# Editing a minibinder against an Anaerolineae response regulator

The starting design is a 64-residue helical minibinder that lays its first helix across a largely hydrophobic patch on a response regulator transcription factor from an Anaerolineae bacterium.

Target: MSKVRVILADNESQVRQALHILLDHEMNMLVVGEASDAESLVEQTQISLPDLVLLDWELPGLSPTDPLSTLRSTCPNLQVIALSDWPGGQRQAIKAGANAFVSKVDSPERLLNALHAMDTKIKNS

Starting binder: MSEELKERLKEVDYVLFKLMMAPGRSEAKVAEEIENPELREAYKKGGVDGVFEIRQKMLEAASQ

In silico complex, binder last:
Amino acid sequence: MSKVRVILADNESQVRQALHILLDHEMNMLVVGEASDAESLVEQTQISLPDLVLLDWELPGLSPTDPLSTLRSTCPNLQVIALSDWPGGQRQAIKAGANAFVSKVDSPERLLNALHAMDTKIKNS
Amino acid sequence: MSEELKERLKEVDYVLFKLMMAPGRSEAKVAEEIENPELREAYKKGGVDGVFEIRQKMLEAASQ
């Protein structure tokens, strides 16, 4: 049994709750931590060694120019799904090293598709 | 929990997800996006909490 270990990183507790609710339907996902800012995210990543972070691209304290390097110094294979309600952010997030981008205002199916692709990628590695 | 109940809970939770991920939108416009009339009416009456109430009733019924 190898579940994908996920951190939920978003400043808004209501958003983290929505992510929990959706992930409860996914038998292969386990939430192992939550973070409301970049400092806490770094700490949680070091503690939990997650496979995947669902990362609000507007997370307070996230570096505007190199947002993922500190996380990946601890977890080099860390997968990141960037979340944003700003539709123009996809190109910037992917350029910064996110593995996927999902709009917060899209249907839950878009996030679920990204999650399933990550599950397949992690399980095959 | 039955597969039918799992699918109904999934429908409710997908609606909750949409409502909770982007809370800044017009209440009337958001209500129009809810296809299920029971959930739409619950949202019109009590917002997100109204939909959560339906969710809780479903979970309570499943545990009895």

In the middle of the interface, binder Tyr14, Phe17, Met20 and Met21 cover a surface that includes target Ala18, Ile21, Leu22 and Pro108. At one end, binder Leu9, Lys10 and Asp13 gather around target His25, while binder Phe52 reaches in from helix 4. All structures and binding outcomes here come from computation, not measurement. Each candidate is built on the best design so far, called the reference, and compared with it.

## D13S

Binder Asp13, in helix 1, touches target Ile21 and hydrogen-bonds to target His25. The D13S variant is predicted to bind more strongly and becomes the reference.

Serine keeps the hydrogen bond but leaves target Ile21, and binder Arg55 now meets that isoleucine and forms a salt bridge with target Asp24. A small, neutral side chain probably satisfies the histidine while leaving room for helix 4.

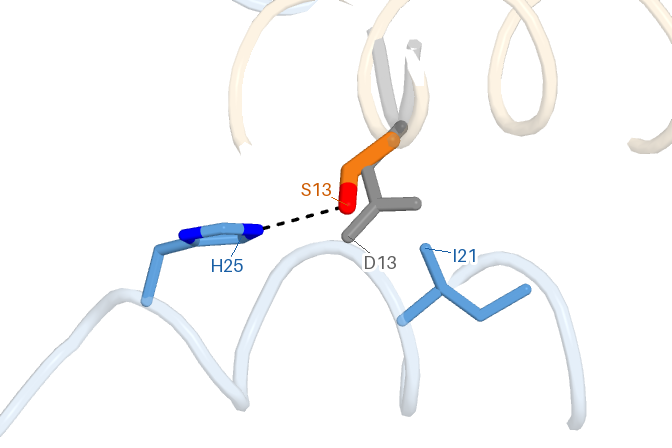
D13S beside target Ile21 and His25, with the old side chain gray, the new one orange and target residues blue. These views use one predicted model apiece and draw its polar contacts as dashes; a bond that most other predictions lack is treated as absent in the text.

## R55F

Binder Arg55, in helix 4, holds those new contacts with target Ile21 and Asp24. With R55F, predicted affinity is far lower, so arginine stays.

The variant has no reliable modelled placement. Phenylalanine cannot form the salt bridge, which is a plausible cause.

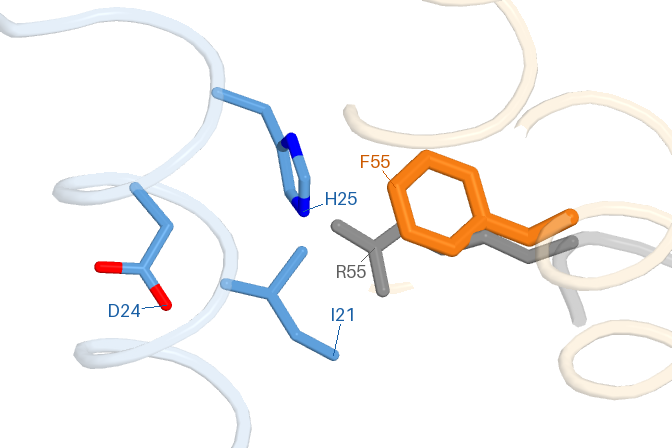
R55F with target Ile21, Asp24 and His25.

## F52L

Binder Phe52 rests against target Ile21. With F52L, computed binding improves, and the edit is carried forward.

Leucine lies against target Gln17 instead. As at binder position 13, withdrawing bulk from around target Ile21 may let the neighbouring side chains settle better.

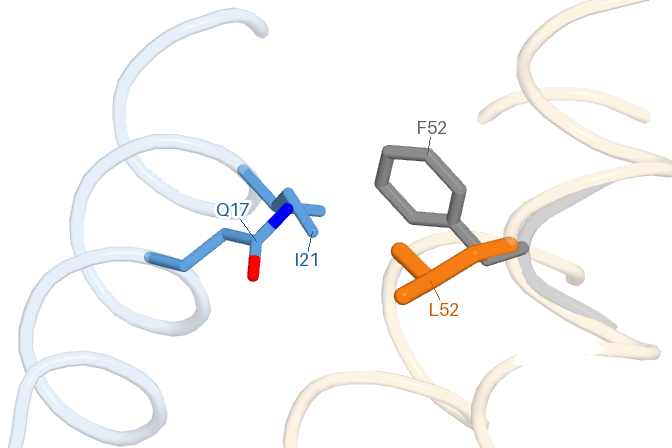
F52L with target Gln17 and Ile21.

## K10G, F17I and A22F

Binder Lys10 grazes target His25, binder Phe17 sits among target Ala18, Leu22, Pro108 and Leu111, and the binder's loop residue Ala22 skims target Lys104 and Val105. Together these edits sharply lower predicted affinity and are dropped.

Isoleucine picks up target Ile21 but loses Ala18 and Leu111, and binder Tyr14 loses target Leu22 and Leu112. The new loop phenylalanine meets target Asp85 and Val105. A less well filled centre is a likely cost, and glycine may weaken the helix, but the effects cannot be separated.

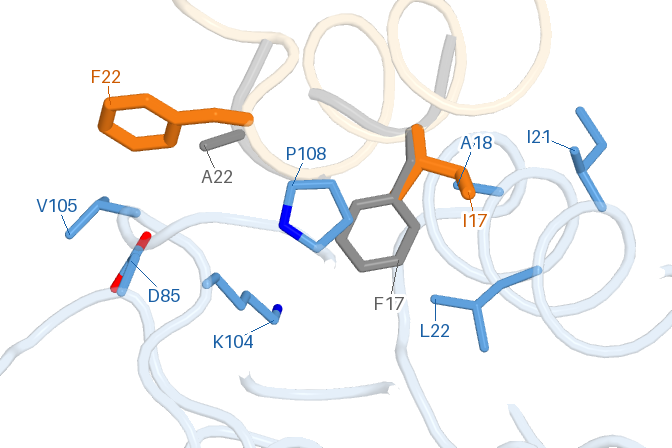
F17I and A22F with target Ala18, Ile21, Leu22, Asp85, Val105 and Pro108.

## K18D, M20I and R55Y

Binder Lys18 touches target Pro108, binder Met20 spans target Gln14, Gln17, Ala18 and Ile21, and binder Arg55 pairs with target Asp24. This variant is modelled as a far weaker binder, and the reference stands.

Aspartate hardly reaches the proline, and isoleucine trades target Gln17 and Ile21 for Val15. Tyrosine gives up the salt bridge and hydrogen-bonds to target His25, which binder Ser13 releases. Any of these disruptions could contribute.

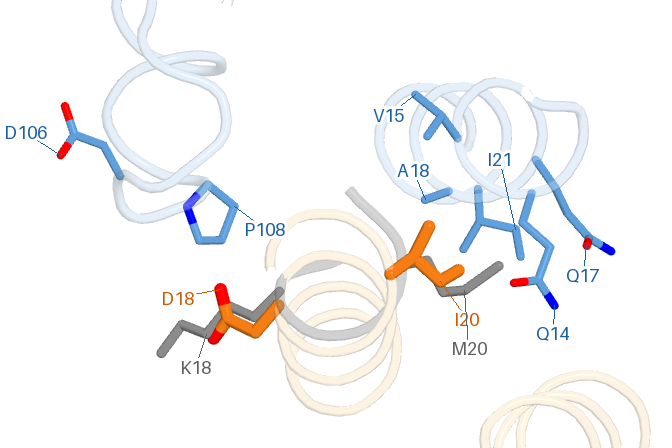
M20I and K18D with target Gln14, Val15, Gln17, Ala18, Ile21 and Pro108.

## S13R

Binder Ser13 hydrogen-bonds to target His25. For S13R, expected affinity is far below the reference, so serine stays.

Arginine keeps that bond and reaches target Ile21 and Leu22, but binder Tyr14, Leu16 and Phe17 lose contact with target Leu22, Ile21 and Ala18, respectively. The long side chain seems to gain its contacts at its neighbours' expense.

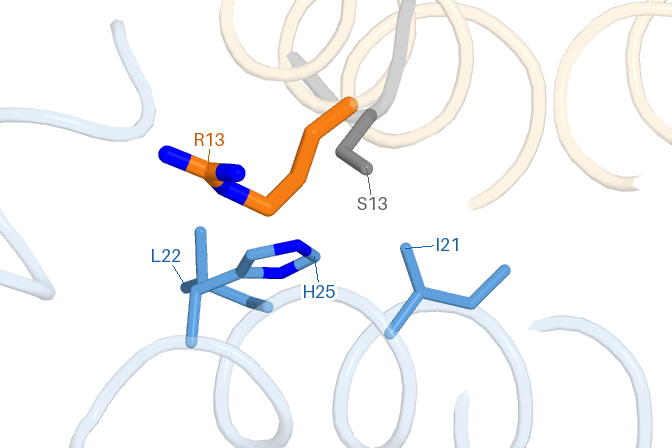
S13R with target Ile21, Leu22 and His25.

## L9F, F17E and M20R

Binder Leu9 leans on target His25, while binder Phe17 and Met20 cover the patch around target Ala18. With these edits, predicted binding worsens greatly, and none is kept.

No dependable bound arrangement emerges. Placing charges on a greasy surface is probably costly, because they must shed water with little compensation.

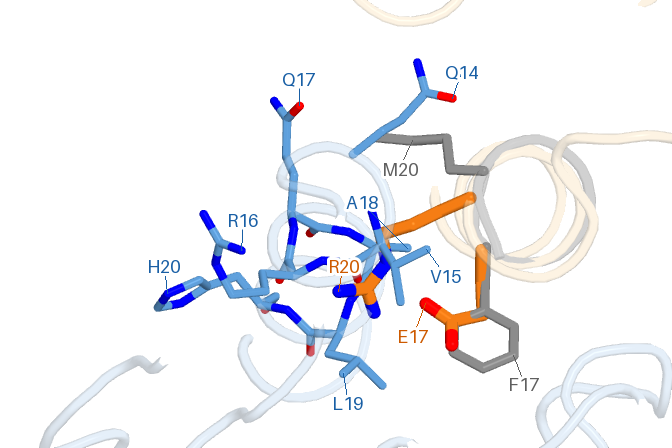
M20R and F17E laid onto the earlier design's pose, with target residues Gln14 through His20.

## A22N

Binder Ala22, just past helix 1, only brushes target Lys104 and Val105. A22N leaves computed affinity about the same and is not adopted here.

Asparagine hydrogen-bonds to the backbone of target Lys104. At the rim, such a bond may do little more than replace one with water.

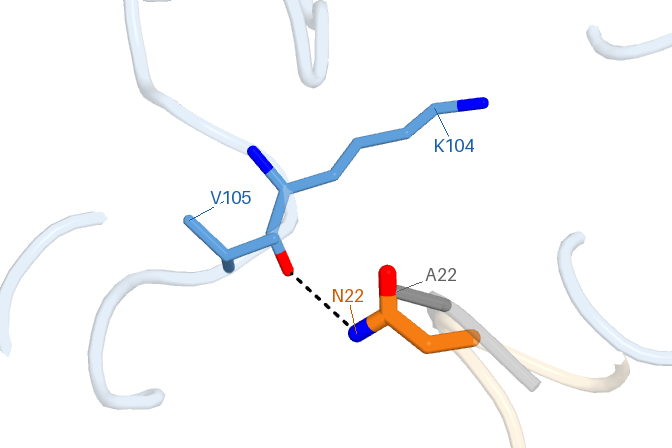
A22N with target Lys104 and Val105.

## A61E

Binder Ala61, in helix 4, has no lasting contact with the target. The A61E variant is predicted to bind much like the reference, which stays.

Glutamate makes no steady contact either, so the position is probably too remote to matter.

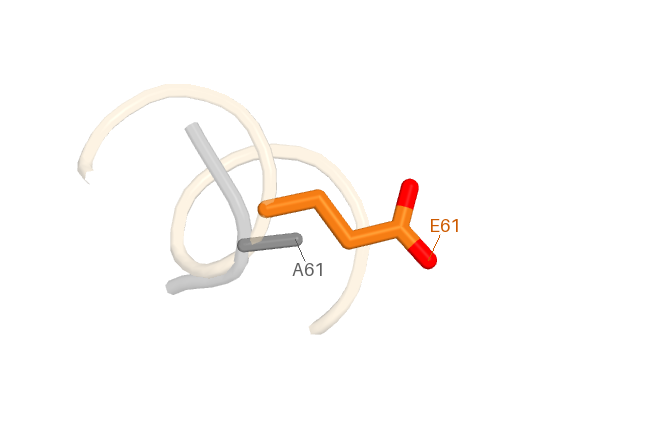
A61E, with no target residue close enough to draw.

## M21L, R25S and L52K

Binder Met21 nestles among target Val15, Ala18, Leu19 and Lys104. The binder's loop residue Arg25 grazes target Val105, and binder Leu52 touches target Gln17. Modelled affinity for this candidate is much lower, and it is set aside.

The new leucine loses target Ala18 and Leu19, serine makes no steady contact, and lysine hydrogen-bonds to target Gln17. Binder Leu16 also leaves target Ile21. Leucine may lack methionine's reach, though the other edits could share the blame.

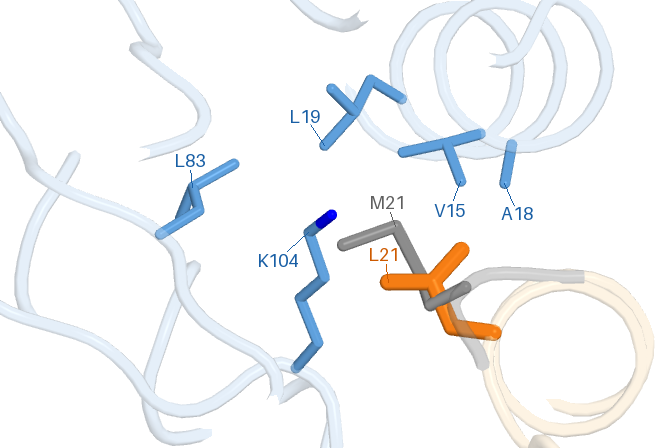
M21L with target Val15, Ala18, Leu19, Leu83 and Lys104.

## Y14K, R25A and L52F

Binder Tyr14 lies across target Leu22, Pro108, Glu109 and Leu112, while binder Arg25 and Leu52 sit by target Val105 and Gln17, respectively. Under these edits, predicted binding worsens sharply, and the reference is unchanged.

Lysine forms a salt bridge with target Glu109 but abandons both leucines. Alanine has no steady partner, and phenylalanine returns to target Ile21, which binder Leu16 leaves. The new charge pair apparently cannot offset the combined packing losses.

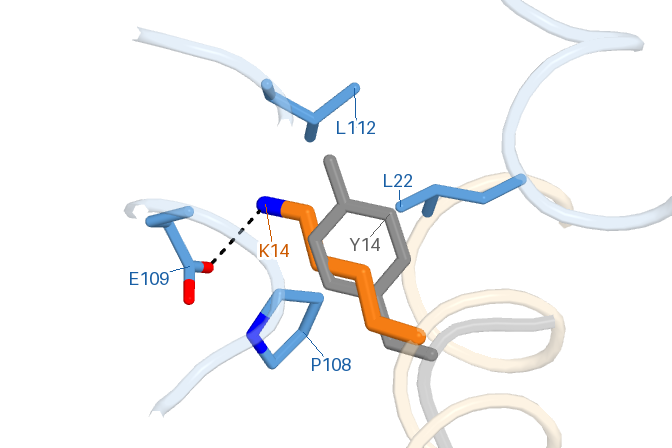
Y14K with target Leu22, Pro108, Glu109 and Leu112.

## M20I, M21Q and R25L

Binder Met20 and Met21 cover the target helix from Gln14 to Ile21, and binder Arg25 skims target Val105. These edits greatly lower expected affinity and are discarded.

The placement is too uncertain to read contacts from. Exchanging flexible, nonpolar methionines for a branched residue and a polar one plausibly spoils the fit.

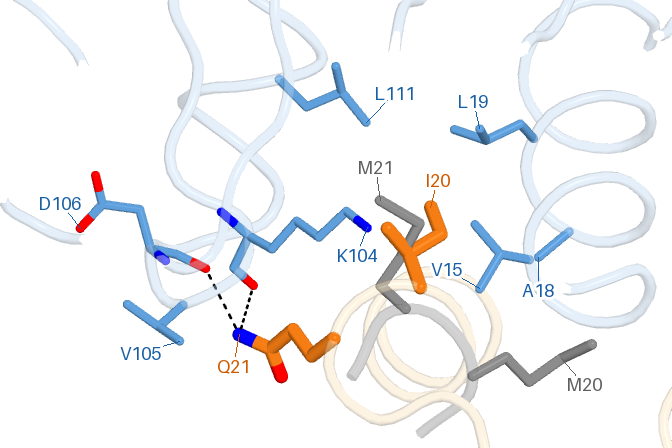
M20I and M21Q with target Val15, Ala18, Leu19, Lys104 and Val105.

## V15T, L19I and A22N

Binder Val15 and Leu19, in helix 1, make no steady target contact, and binder Ala22 brushes target Lys104 and Val105. This variant is predicted to be a stronger binder, and all three edits enter the reference.

Threonine stays off the target, isoleucine just reaches target Gln14, and asparagine again bonds to the backbone of target Lys104. Binder Pro23 now settles against target Glu12 and Val15. Since A22N alone made little difference, the helix edits seem to contribute, perhaps by helping seat the loop.

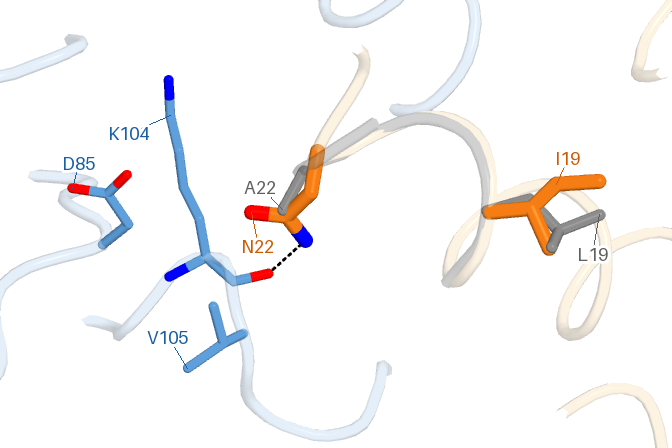
A22N and L19I with target Asp85, Lys104 and Val105.

## K18M

Binder Lys18 rests on target Pro108. For K18M, computed affinity is similar to the reference, so lysine stays.

Methionine has no steady target contact, suggesting that this touch on the proline contributes little.

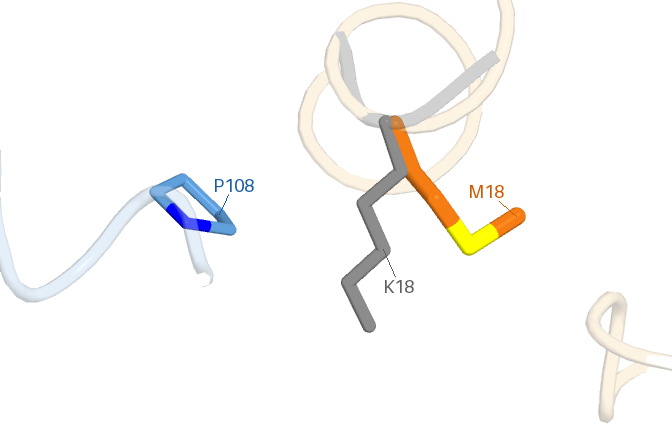
K18M with target Pro108.

## S13D, N22A and L52F

Binder Ser13, Asn22 and Leu52 contact target His25, Lys104 and Gln17, respectively, and this candidate restores their starting residues. Predicted binding becomes far worse, so the reference stands.

Aspartate and phenylalanine both touch target Ile21 again, while binder Arg55 loses that residue and its salt bridge to target Asp24. The loop's hydrogen bond also disappears. This fits the idea that crowding around the isoleucine shuts the arginine out.

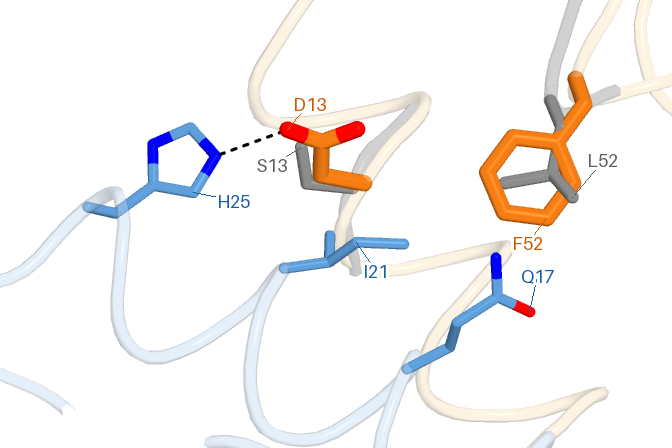
S13D and L52F with target Gln17, Ile21 and His25.

## L9I, M21F and P23E

Binder Leu9 touches target His25, binder Met21 fills the space by target Val15, Ala18 and Leu19, and binder Pro23 meets target Glu12 and Val15. The edits lower modelled affinity substantially and are not kept.

Isoleucine scarcely reaches the histidine, and phenylalanine gains target Leu83 but loses Ala18. Glutamate lands near target Glu12, and binder Asn22 loses its hydrogen bond. Charge repulsion and added bulk may both unsettle the loop.

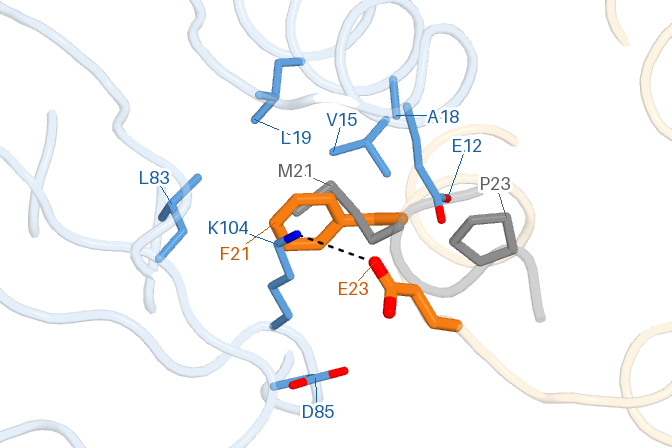
M21F and P23E with target Glu12, Val15, Ala18, Leu19, Leu83 and Lys104.

## The final design and what this target wants

The best design carries D13S, V15T, L19I, A22N and F52L. It is predicted to bind far better than the start, with a confidently modelled interface.

Final binder: MSEELKERLKEVSYTLFKIMMNPGRSEAKVAEEIENPELREAYKKGGVDGVLEIRQKMLEAASQ

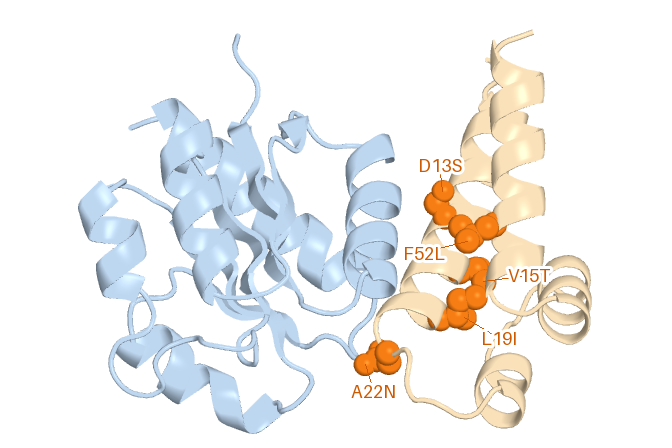
The final complex, with the target pale blue, the binder pale orange and side chains that differ from the start as orange spheres.

The predictions favor a hydrophobic helix face, with aromatics at binder positions 14 and 17 over target Leu22 and Pro108, and flexible methionines at binder positions 20 and 21 around target Ala18. Every candidate that altered this face fared far worse, although each carried several edits.

Around that core, they favor a small hydrogen-bonding residue at binder position 13 for target His25, leucine over phenylalanine at binder position 52, and binder Arg55 paired with target Asp24. In the binder's loop, they favor Asn22 and Pro23 against the target, accompanied by Thr15 and Ile19 in the helix. Binder positions 18 and 61 tolerate the single edits tried.

They argue against crowding target Ile21 or replacing binder Arg55 with an aromatic and, less directly, against charges on the hydrophobic face or an acid beside target Glu12.